# Designing a minibinder against a rubrerythrin domain

The surface to be covered is a mostly helical face of a rubrerythrin diiron-binding domain-containing protein from Eubacteriales, where aromatic and aliphatic side chains lie among charged ones. The binder is a helical protein of 72 residues.

Target sequence: MNPLEFAIKMELDGEQYYARQMEINENNPLRSVCLLMAEDEKKHAEILKNKLNGLPFELTNTNIRNETKNIFADLKDVNVPGKMLPSQLDFYRTALKLEQESINLYTHLSDKAEDIQVKEVFDFLIQQEKYHYETLEELVALISRSEEWVESAEFGIREEY

Starting binder: DDEDDEEIEEEIEMLMAEMDEIDEEIDELIEEINDSDDDDDDLEDELARLINRYYELYMAVRPLMFELYFGQ

The predicted pose of the binder on its target:
Amino acid sequence: MNPLEFAIKMELDGEQYYARQMEINENNPLRSVCLLMAEDEKKHAEILKNKLNGLPFELTNTNIRNETKNIFADLKDVNVPGKMLPSQLDFYRTALKLEQESINLYTHLSDKAEDIQVKEVFDFLIQQEKYHYETLEELVALISRSEEWVESAEFGIREEY
Amino acid sequence: DDEDDEEIEEEIEMLMAEMDEIDEEIDELIEEINDSDDDDDDLEDELARLINRYYELYMAVRPLMFELYFGQ
Repeated sequence: MNPLEFAIKMELDGEQYYARQMEINENNPLRSVCLLMAEDEKKHAEILKNKLNGLPFELTNTNIRNETKNIFADLKDVNVPGKMLPSQLDFYRTALKLEQESINLYTHLSDKAEDIQVKEVFDFLIQQEKYHYETLEELVALISRSEEWVESAEFGIREEY
Repeated sequence: DDEDDEEIEEEIEMLMAEMDEIDEEIDELIEEINDSDDDDDDLEDELARLINRYYELYMAVRPLMFELYFGQ
């Protein structure tokens, strides 16, 4: 399998991952994070397809960190306990693992690339996946703090000593 | 080594067969959810569990496929 073809499949699988989560997060304010991630994965697949087919492409950085700032600020201020199911934390933890594995695989493909422009595309994608990882890491931390708060209130125990 | 590649291919096939079964369950469940006039939290919870299981298997498959194509 051509490295570009493998990368295209990996990006399309990532788009599907986030799209499926949107179907079960219909009323969740974090649904828009999934939409932004899926849109990025789709753009990455298009870049890779254009390179594979000898078509023009542009390496435009993700806006994910700027687009999610208000969502994360609201989470800090309100403790969004609404439809935050335990499975949502598992979803974002799995997303972190997928993004980390993608970084590792792209690093290997970049190190082995013989075409300088192919290497440039893989190096770009590594940076985009790092932005995704950082965004998801912040999200998981925010969600985990919210769950700890609910557990403490439920048992009537404070974790402060 | 050709023997190692055969073992990797067999494991991929087993995992992907389980993923295909889960995909069928997901499709059926989505159809059931869409046919319902009401939101059903139990059906949505089951969908989330199936999707999580699917991607647990995918996380096992992807590095095996990478090793098969680019390992050496």

All structures and mutational effects described here come from computation, with no experimental measurement.

The binder's second helix makes most of the contacts. It runs from target Ile24 and Arg20, past Tyr17 and Leu98, to a hydrophobic patch around Phe6, Leu105 and Leu109. Mutations are always in the binder, and each variant is compared with the current lead, initially the starting design.

## I30Q/F66Q

I30Q/F66Q is predicted to diminish binding sharply. In the lead, binder Phe66 rests against target Phe6, Leu105, His108 and Leu109, while Ile30 only grazes target Glu23. The variant cannot be placed reliably on the target. Putting a polar amide on a hydrophobic patch is the likelier cause, though neither mutation is tested alone.

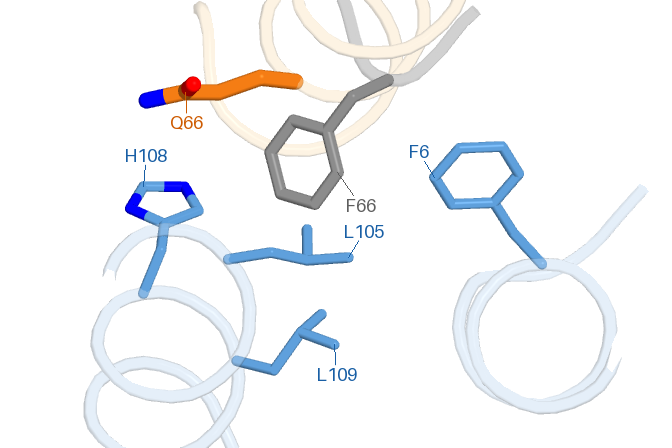
F66Q beside target Phe6, Leu105, His108 and Leu109, with the old side chain gray, the new one orange and target residues blue. Only one of the repeated predictions is pictured each time, with dashes for its possible hydrogen bonds; the description keeps to bonds found in a majority of the models.

## Y54W/P63Y

The predicted effect of Y54W/P63Y is strongly negative. Binder Tyr54 and Pro63 sit at the margin, just reaching target Arg20 and Glu101, respectively. Both become bulkier, and no dependable complex emerges. Crowding is possible, but such faint contacts do not explain the result.

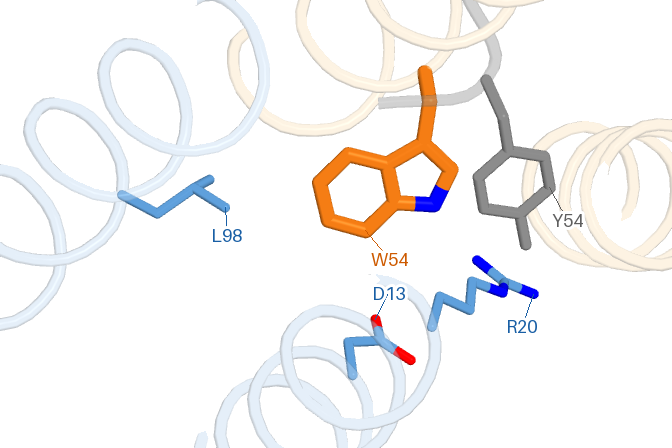
Y54W with target Asp13, Arg20 and Leu98.

## A48K/M65L

A48K/M65L is predicted to be neutral. Binder Lys48 reaches farther than alanine, lying against target Ile24 and hydrogen bonding to Ser87. Leu65, like the methionine before it, only brushes target Phe6. Meanwhile, binder Ile51 gains contact with Ile24 and Leu47 loses it. New contacts need not add up to a benefit, and the lead is unchanged.

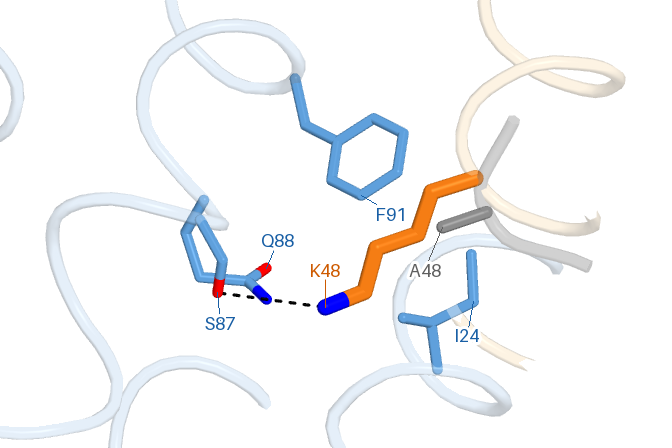
A48K with target Ile24, Ser87, Gln88 and Phe91.

## Y55F/Y69M

Y55F/Y69M is predicted to be highly deleterious. Binder Tyr55 normally leans on target Tyr17, and Tyr69 on Met1 and Phe6. One position loses its hydroxyl and the other its ring, leaving no trustworthy binding mode. Either loss could matter, although the lead shows no hydrogen bond from Tyr55 to the target.

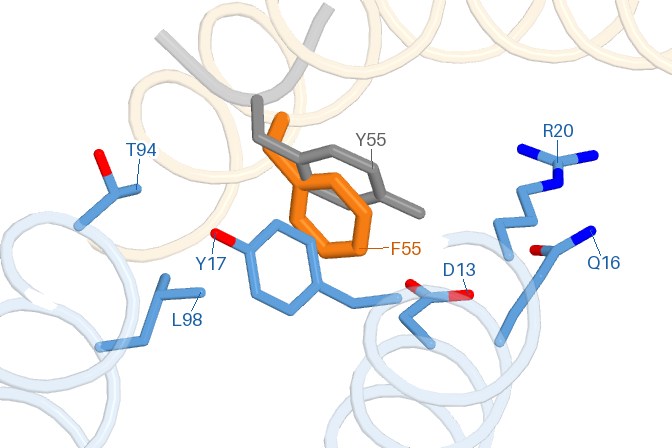
Y55F with target Gln16, Tyr17, Arg20 and neighbors.

## Y55R/Y58L

For Y55R/Y58L, the predicted effect is large and negative. Besides the contact between binder Tyr55 and target Tyr17, the lead has Tyr58 touching target Leu98 and hydrogen bonding to Asp13. Leucine cannot make that bond, and arginine brings positive charge near target Arg20. Both may contribute, but the variant's placement is too uncertain to tell.

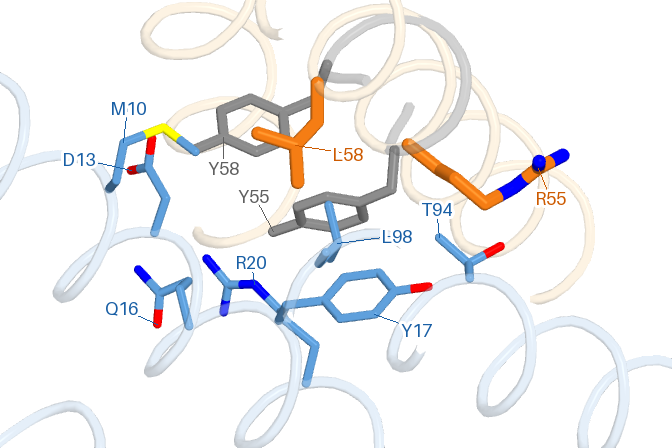
Y55R/Y58L with target Asp13, Tyr17, Arg20, Leu98 and neighbors.

## D23L/I26H

D23L/I26H is predicted to diminish binding greatly. Both sites are on the first helix, where binder Asp23 forms a salt bridge with target Arg20 and Ile26 lightly touches the same residue. No reliable complex is obtained. Leucine removes the charge pairing, and histidine might disturb the binder's own packing.

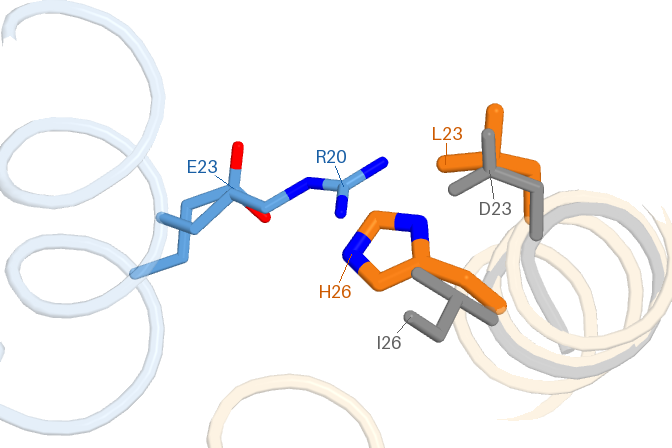
D23L/I26H near target Arg20 and Glu23, with the variant superimposed on the earlier design's pose.

## E44R/E56R

E44R/E56R is predicted to boost binding. Neither binder glutamate has a persistent target contact. Arg44 now forms a salt bridge with target Glu26 and a hydrogen bond to the backbone of Glu23, while Arg56 finds no stable partner. Binder Ile51 also gains contact with target Ile24, and Pro63 with Glu101.

Arg44 offers the visible explanation, but both mutations make a very acidic binder less negative, which may suit the target's acidic groups. This variant becomes the current lead.

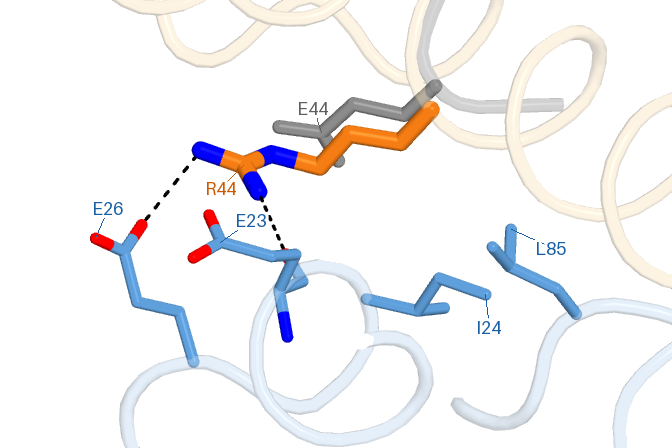
E44R with target Glu23, Ile24, Glu26 and Leu85.

## M59Q/F70L

M59Q/F70L is predicted to be severely deleterious. Binder Met59 lies across target Thr94, Lys97 and Leu98, and Phe70 covers Met1, Asn2, Pro3, Phe6 and Leu109. Glutamine is more polar and leucine is smaller than the residue it replaces, so hydrophobic contact plausibly suffers at both sites. The variant has no well-defined position on the target.

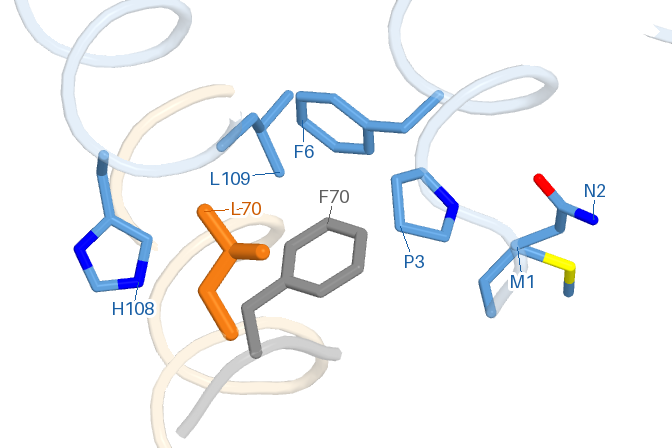
F70L near target Met1, Pro3, Phe6 and Leu109, with the variant superimposed on the earlier design's pose.

## M16E/M59F

The predicted effect of M16E/M59F is negative. Binder position 16 makes no lasting target contact in either form. Phe59 keeps target Lys97 and Leu98 but trades Thr94 for Glu101. Nearby, binder Arg62 loses its hydrogen bonds to target Ser102 and the Leu98 backbone, and Pro63 loses contact with Glu101.

A rigid ring may fit here less well than flexible methionine. A new salt bridge from binder Asp27 to target Arg20 apparently does not compensate.

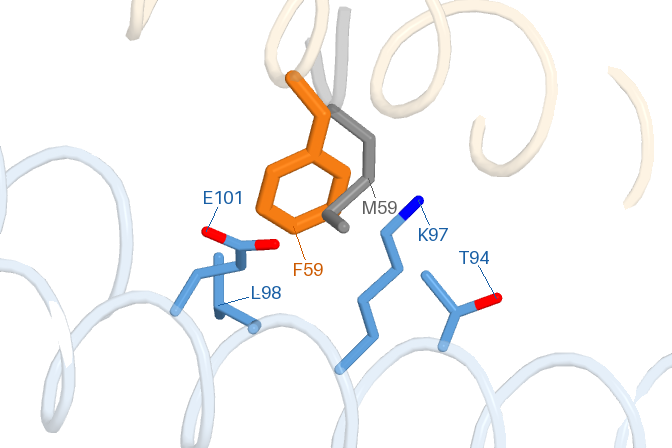
M59F with target Thr94, Lys97, Leu98 and Glu101.

## D23W/M59W

D23W/M59W is predicted to diminish binding. Binder Trp23 lies against target Arg20 in place of the salt bridge, and Trp59 touches Tyr17 and Leu98 while giving up Thr94 and Lys97. Binder Asn52 and Arg56 gain polar contacts with target Asp90, but Tyr58 loses contact with Leu98 and Arg62 loses its bond to that residue's backbone. This again suggests that a large ring at 59 unsettles its neighbors, although D23W may share the cost.

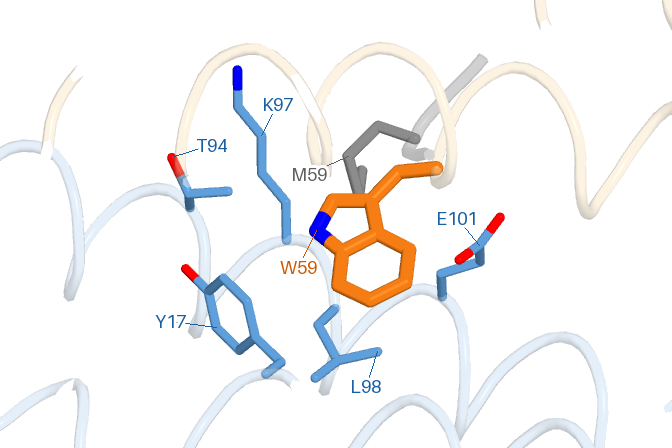
M59W with target Tyr17, Thr94, Lys97, Leu98 and Glu101.

## R44Q/R62E

R44Q/R62E is predicted to diminish binding drastically. Binder Gln44 exchanges the bonds to target Glu23 and Glu26 for one to Ser87. Arg62 had formed a salt bridge with target Glu101 and hydrogen bonds to Ser102 and the Leu98 backbone; Glu62 instead puts a negative charge beside Glu101.

The binder shifts, losing contacts from Tyr55, Tyr58 and Met59 while its first helix gains others. Repulsion at 62 is a plausible driver.

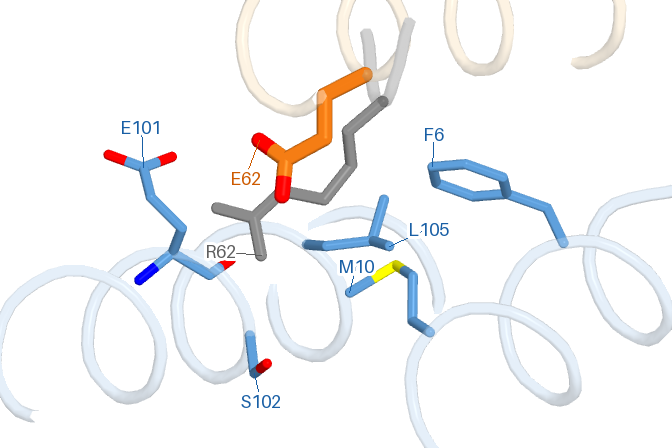
R62E with target Phe6, Met10, Glu101, Ser102 and Leu105, with the old binder superimposed on the new pose.

## D23I/F66Y

With D23I/F66Y, the predicted effect is strongly negative. Binder Ile23 cannot form a salt bridge with target Arg20, and Tyr66 brings a hydroxyl to the largely nonpolar site around target Phe6, Leu105 and Leu109. No credible complex results. Burying that hydroxyl could be costly, but its effect cannot be separated from D23I.

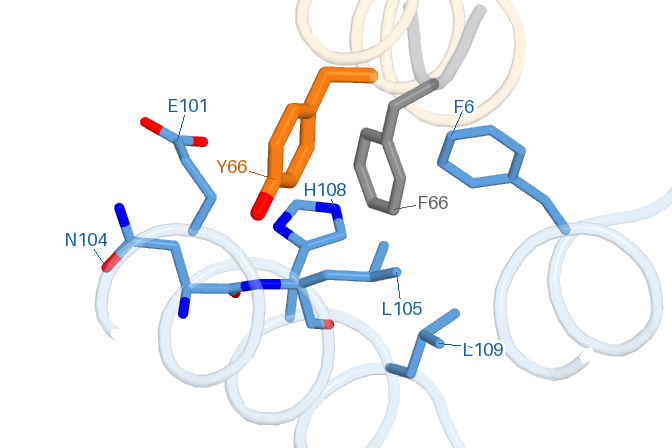
F66Y with target Phe6, Leu105, His108, Leu109 and neighbors.

## Y58K/P63V

Y58K/P63V is predicted to be beneficial. Binder Lys58 replaces tyrosine's hydrogen bond to target Asp13 with a salt bridge and adds a hydrogen bond to Gln16, though it no longer touches Leu98. Val63 only skims target Glu101 and Leu105, but removing proline may make the helix more regular.

Farther along, binder Asp45 and Arg49 engage target Ser87, and Asn52 bonds to Tyr17. Binder Arg62 gives up some contact with target Leu98 and Glu101. The salt bridge from binder Asp23 to target Arg20 also disappears, so it seems dispensable in this arrangement. Both mutations are carried forward.

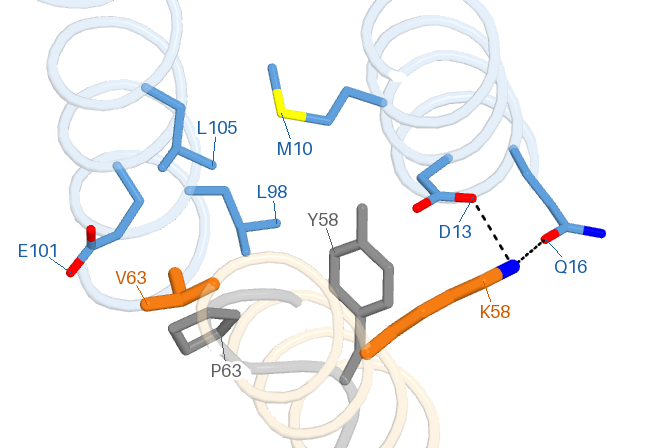
Y58K/P63V with target Asp13, Gln16, Leu98, Glu101 and Leu105.

## R44D/R49K

R44D/R49K is predicted to be neutral. In the current lead, binder Arg44 only grazes target Glu23 and Ile24, and Asp44 is similarly peripheral. Lys49 preserves arginine's contact with target Ser87. Tolerance of a charge reversal suggests that position 44 now contributes little. The lead stays as it is.

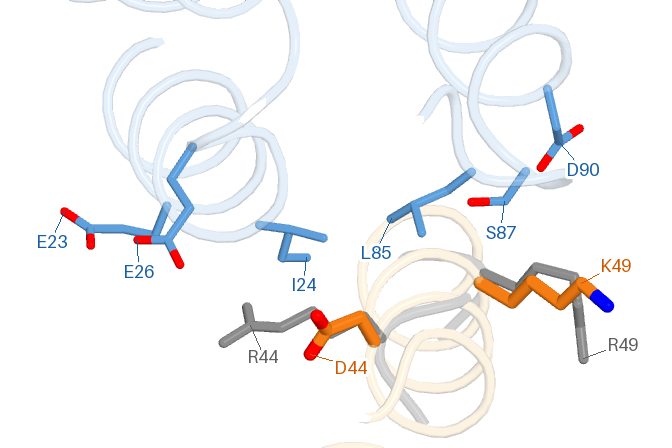
R44D/R49K with target Glu23, Ile24, Glu26, Ser87 and Asp90.

## Y69F/F70E

Y69F/F70E is predicted to be very deleterious. Binder Phe69 touches target Phe6 where tyrosine touched Met1. Glu70 forms a salt bridge with target Lys112 but abandons the contacts Phe70 made with Met1, Pro3, Phe6 and Leu109. An exposed charge pair is probably poor compensation for uncovering that hydrophobic patch.

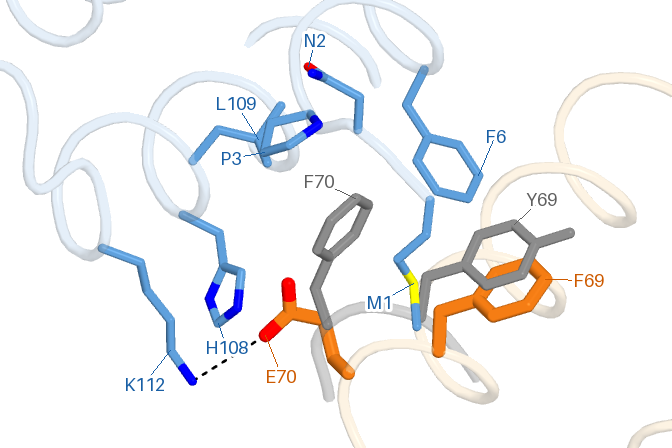
Y69F/F70E with target Met1, Pro3, Phe6, Leu109 and Lys112.

## R49L/I51V

R49L/I51V is predicted to boost binding. Binder Leu49 keeps the contact with target Ser87 and adds Asp90. Val51 retains target Tyr17, Arg20 and Ile24 and also meets Gln21. The smaller side chains may let the helix settle closer, and leucine favors helical structure, though neither mutation can be credited alone. Both are kept.

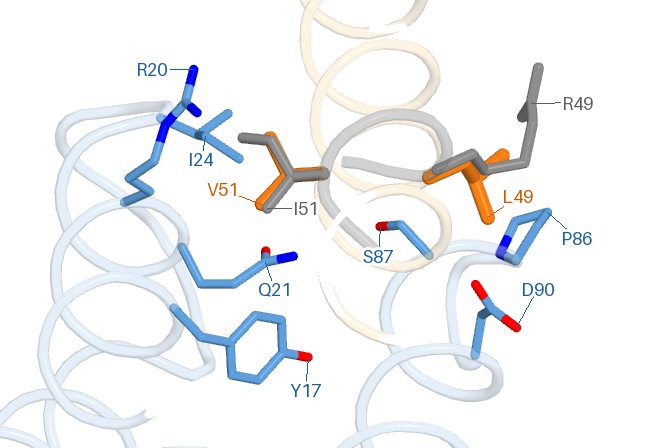
R49L/I51V with target Tyr17, Arg20, Gln21, Ile24, Ser87 and Asp90.

## What this target wants from a binder

The best design carries E44R/R49L/I51V/E56R/Y58K/P63V. It is predicted to bind far better than the start, and its interface is modelled with confidence.

Final binder: DDEDDEEIEEEIEMLMAEMDEIDEEIDELIEEINDSDDDDDDLRDELALLVNRYYRLKMAVRVLMFELYFGQ

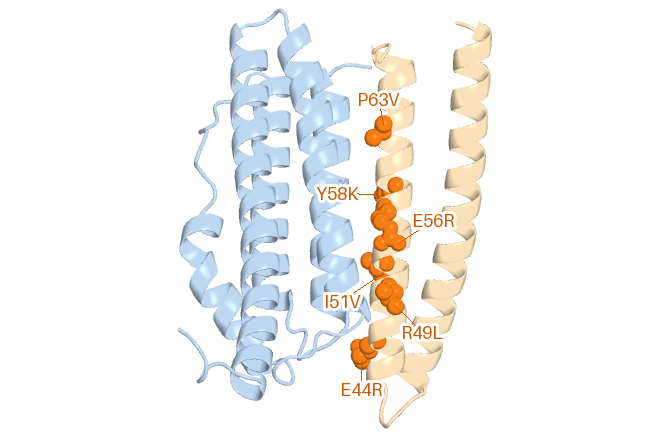
The final complex, with the target pale blue, the binder pale orange and side chains that differ from the start as orange spheres.

Because every variant pairs mutations, preferences at single positions remain inferences. At one end of the second helix, the predictions favor binder Phe66, Tyr69 and Phe70 covering the hydrophobic patch around target Met1, Phe6, Leu105 and Leu109. In the middle, they favor Tyr55 against target Tyr17 and flexible, nonpolar Met59 against Leu98.

Positive side chains suit the nearby acidic groups. In the final model, binder Lys58 and Arg62 both pair with target Asp13, and Arg56 pairs with Asp90, despite lying near Arg93. Toward the other end, the predictions favor compact Val51 against target Ile24 and Leu49 against Ser87, with binder Asp45 and Asn52 supplying hydrogen bonds. Positions 44, 48 and 65 appear more tolerant.

The predictions argue against polar or smaller replacements at 66 and 70, large rings at 59, and a negative charge at 62 beside target Glu101.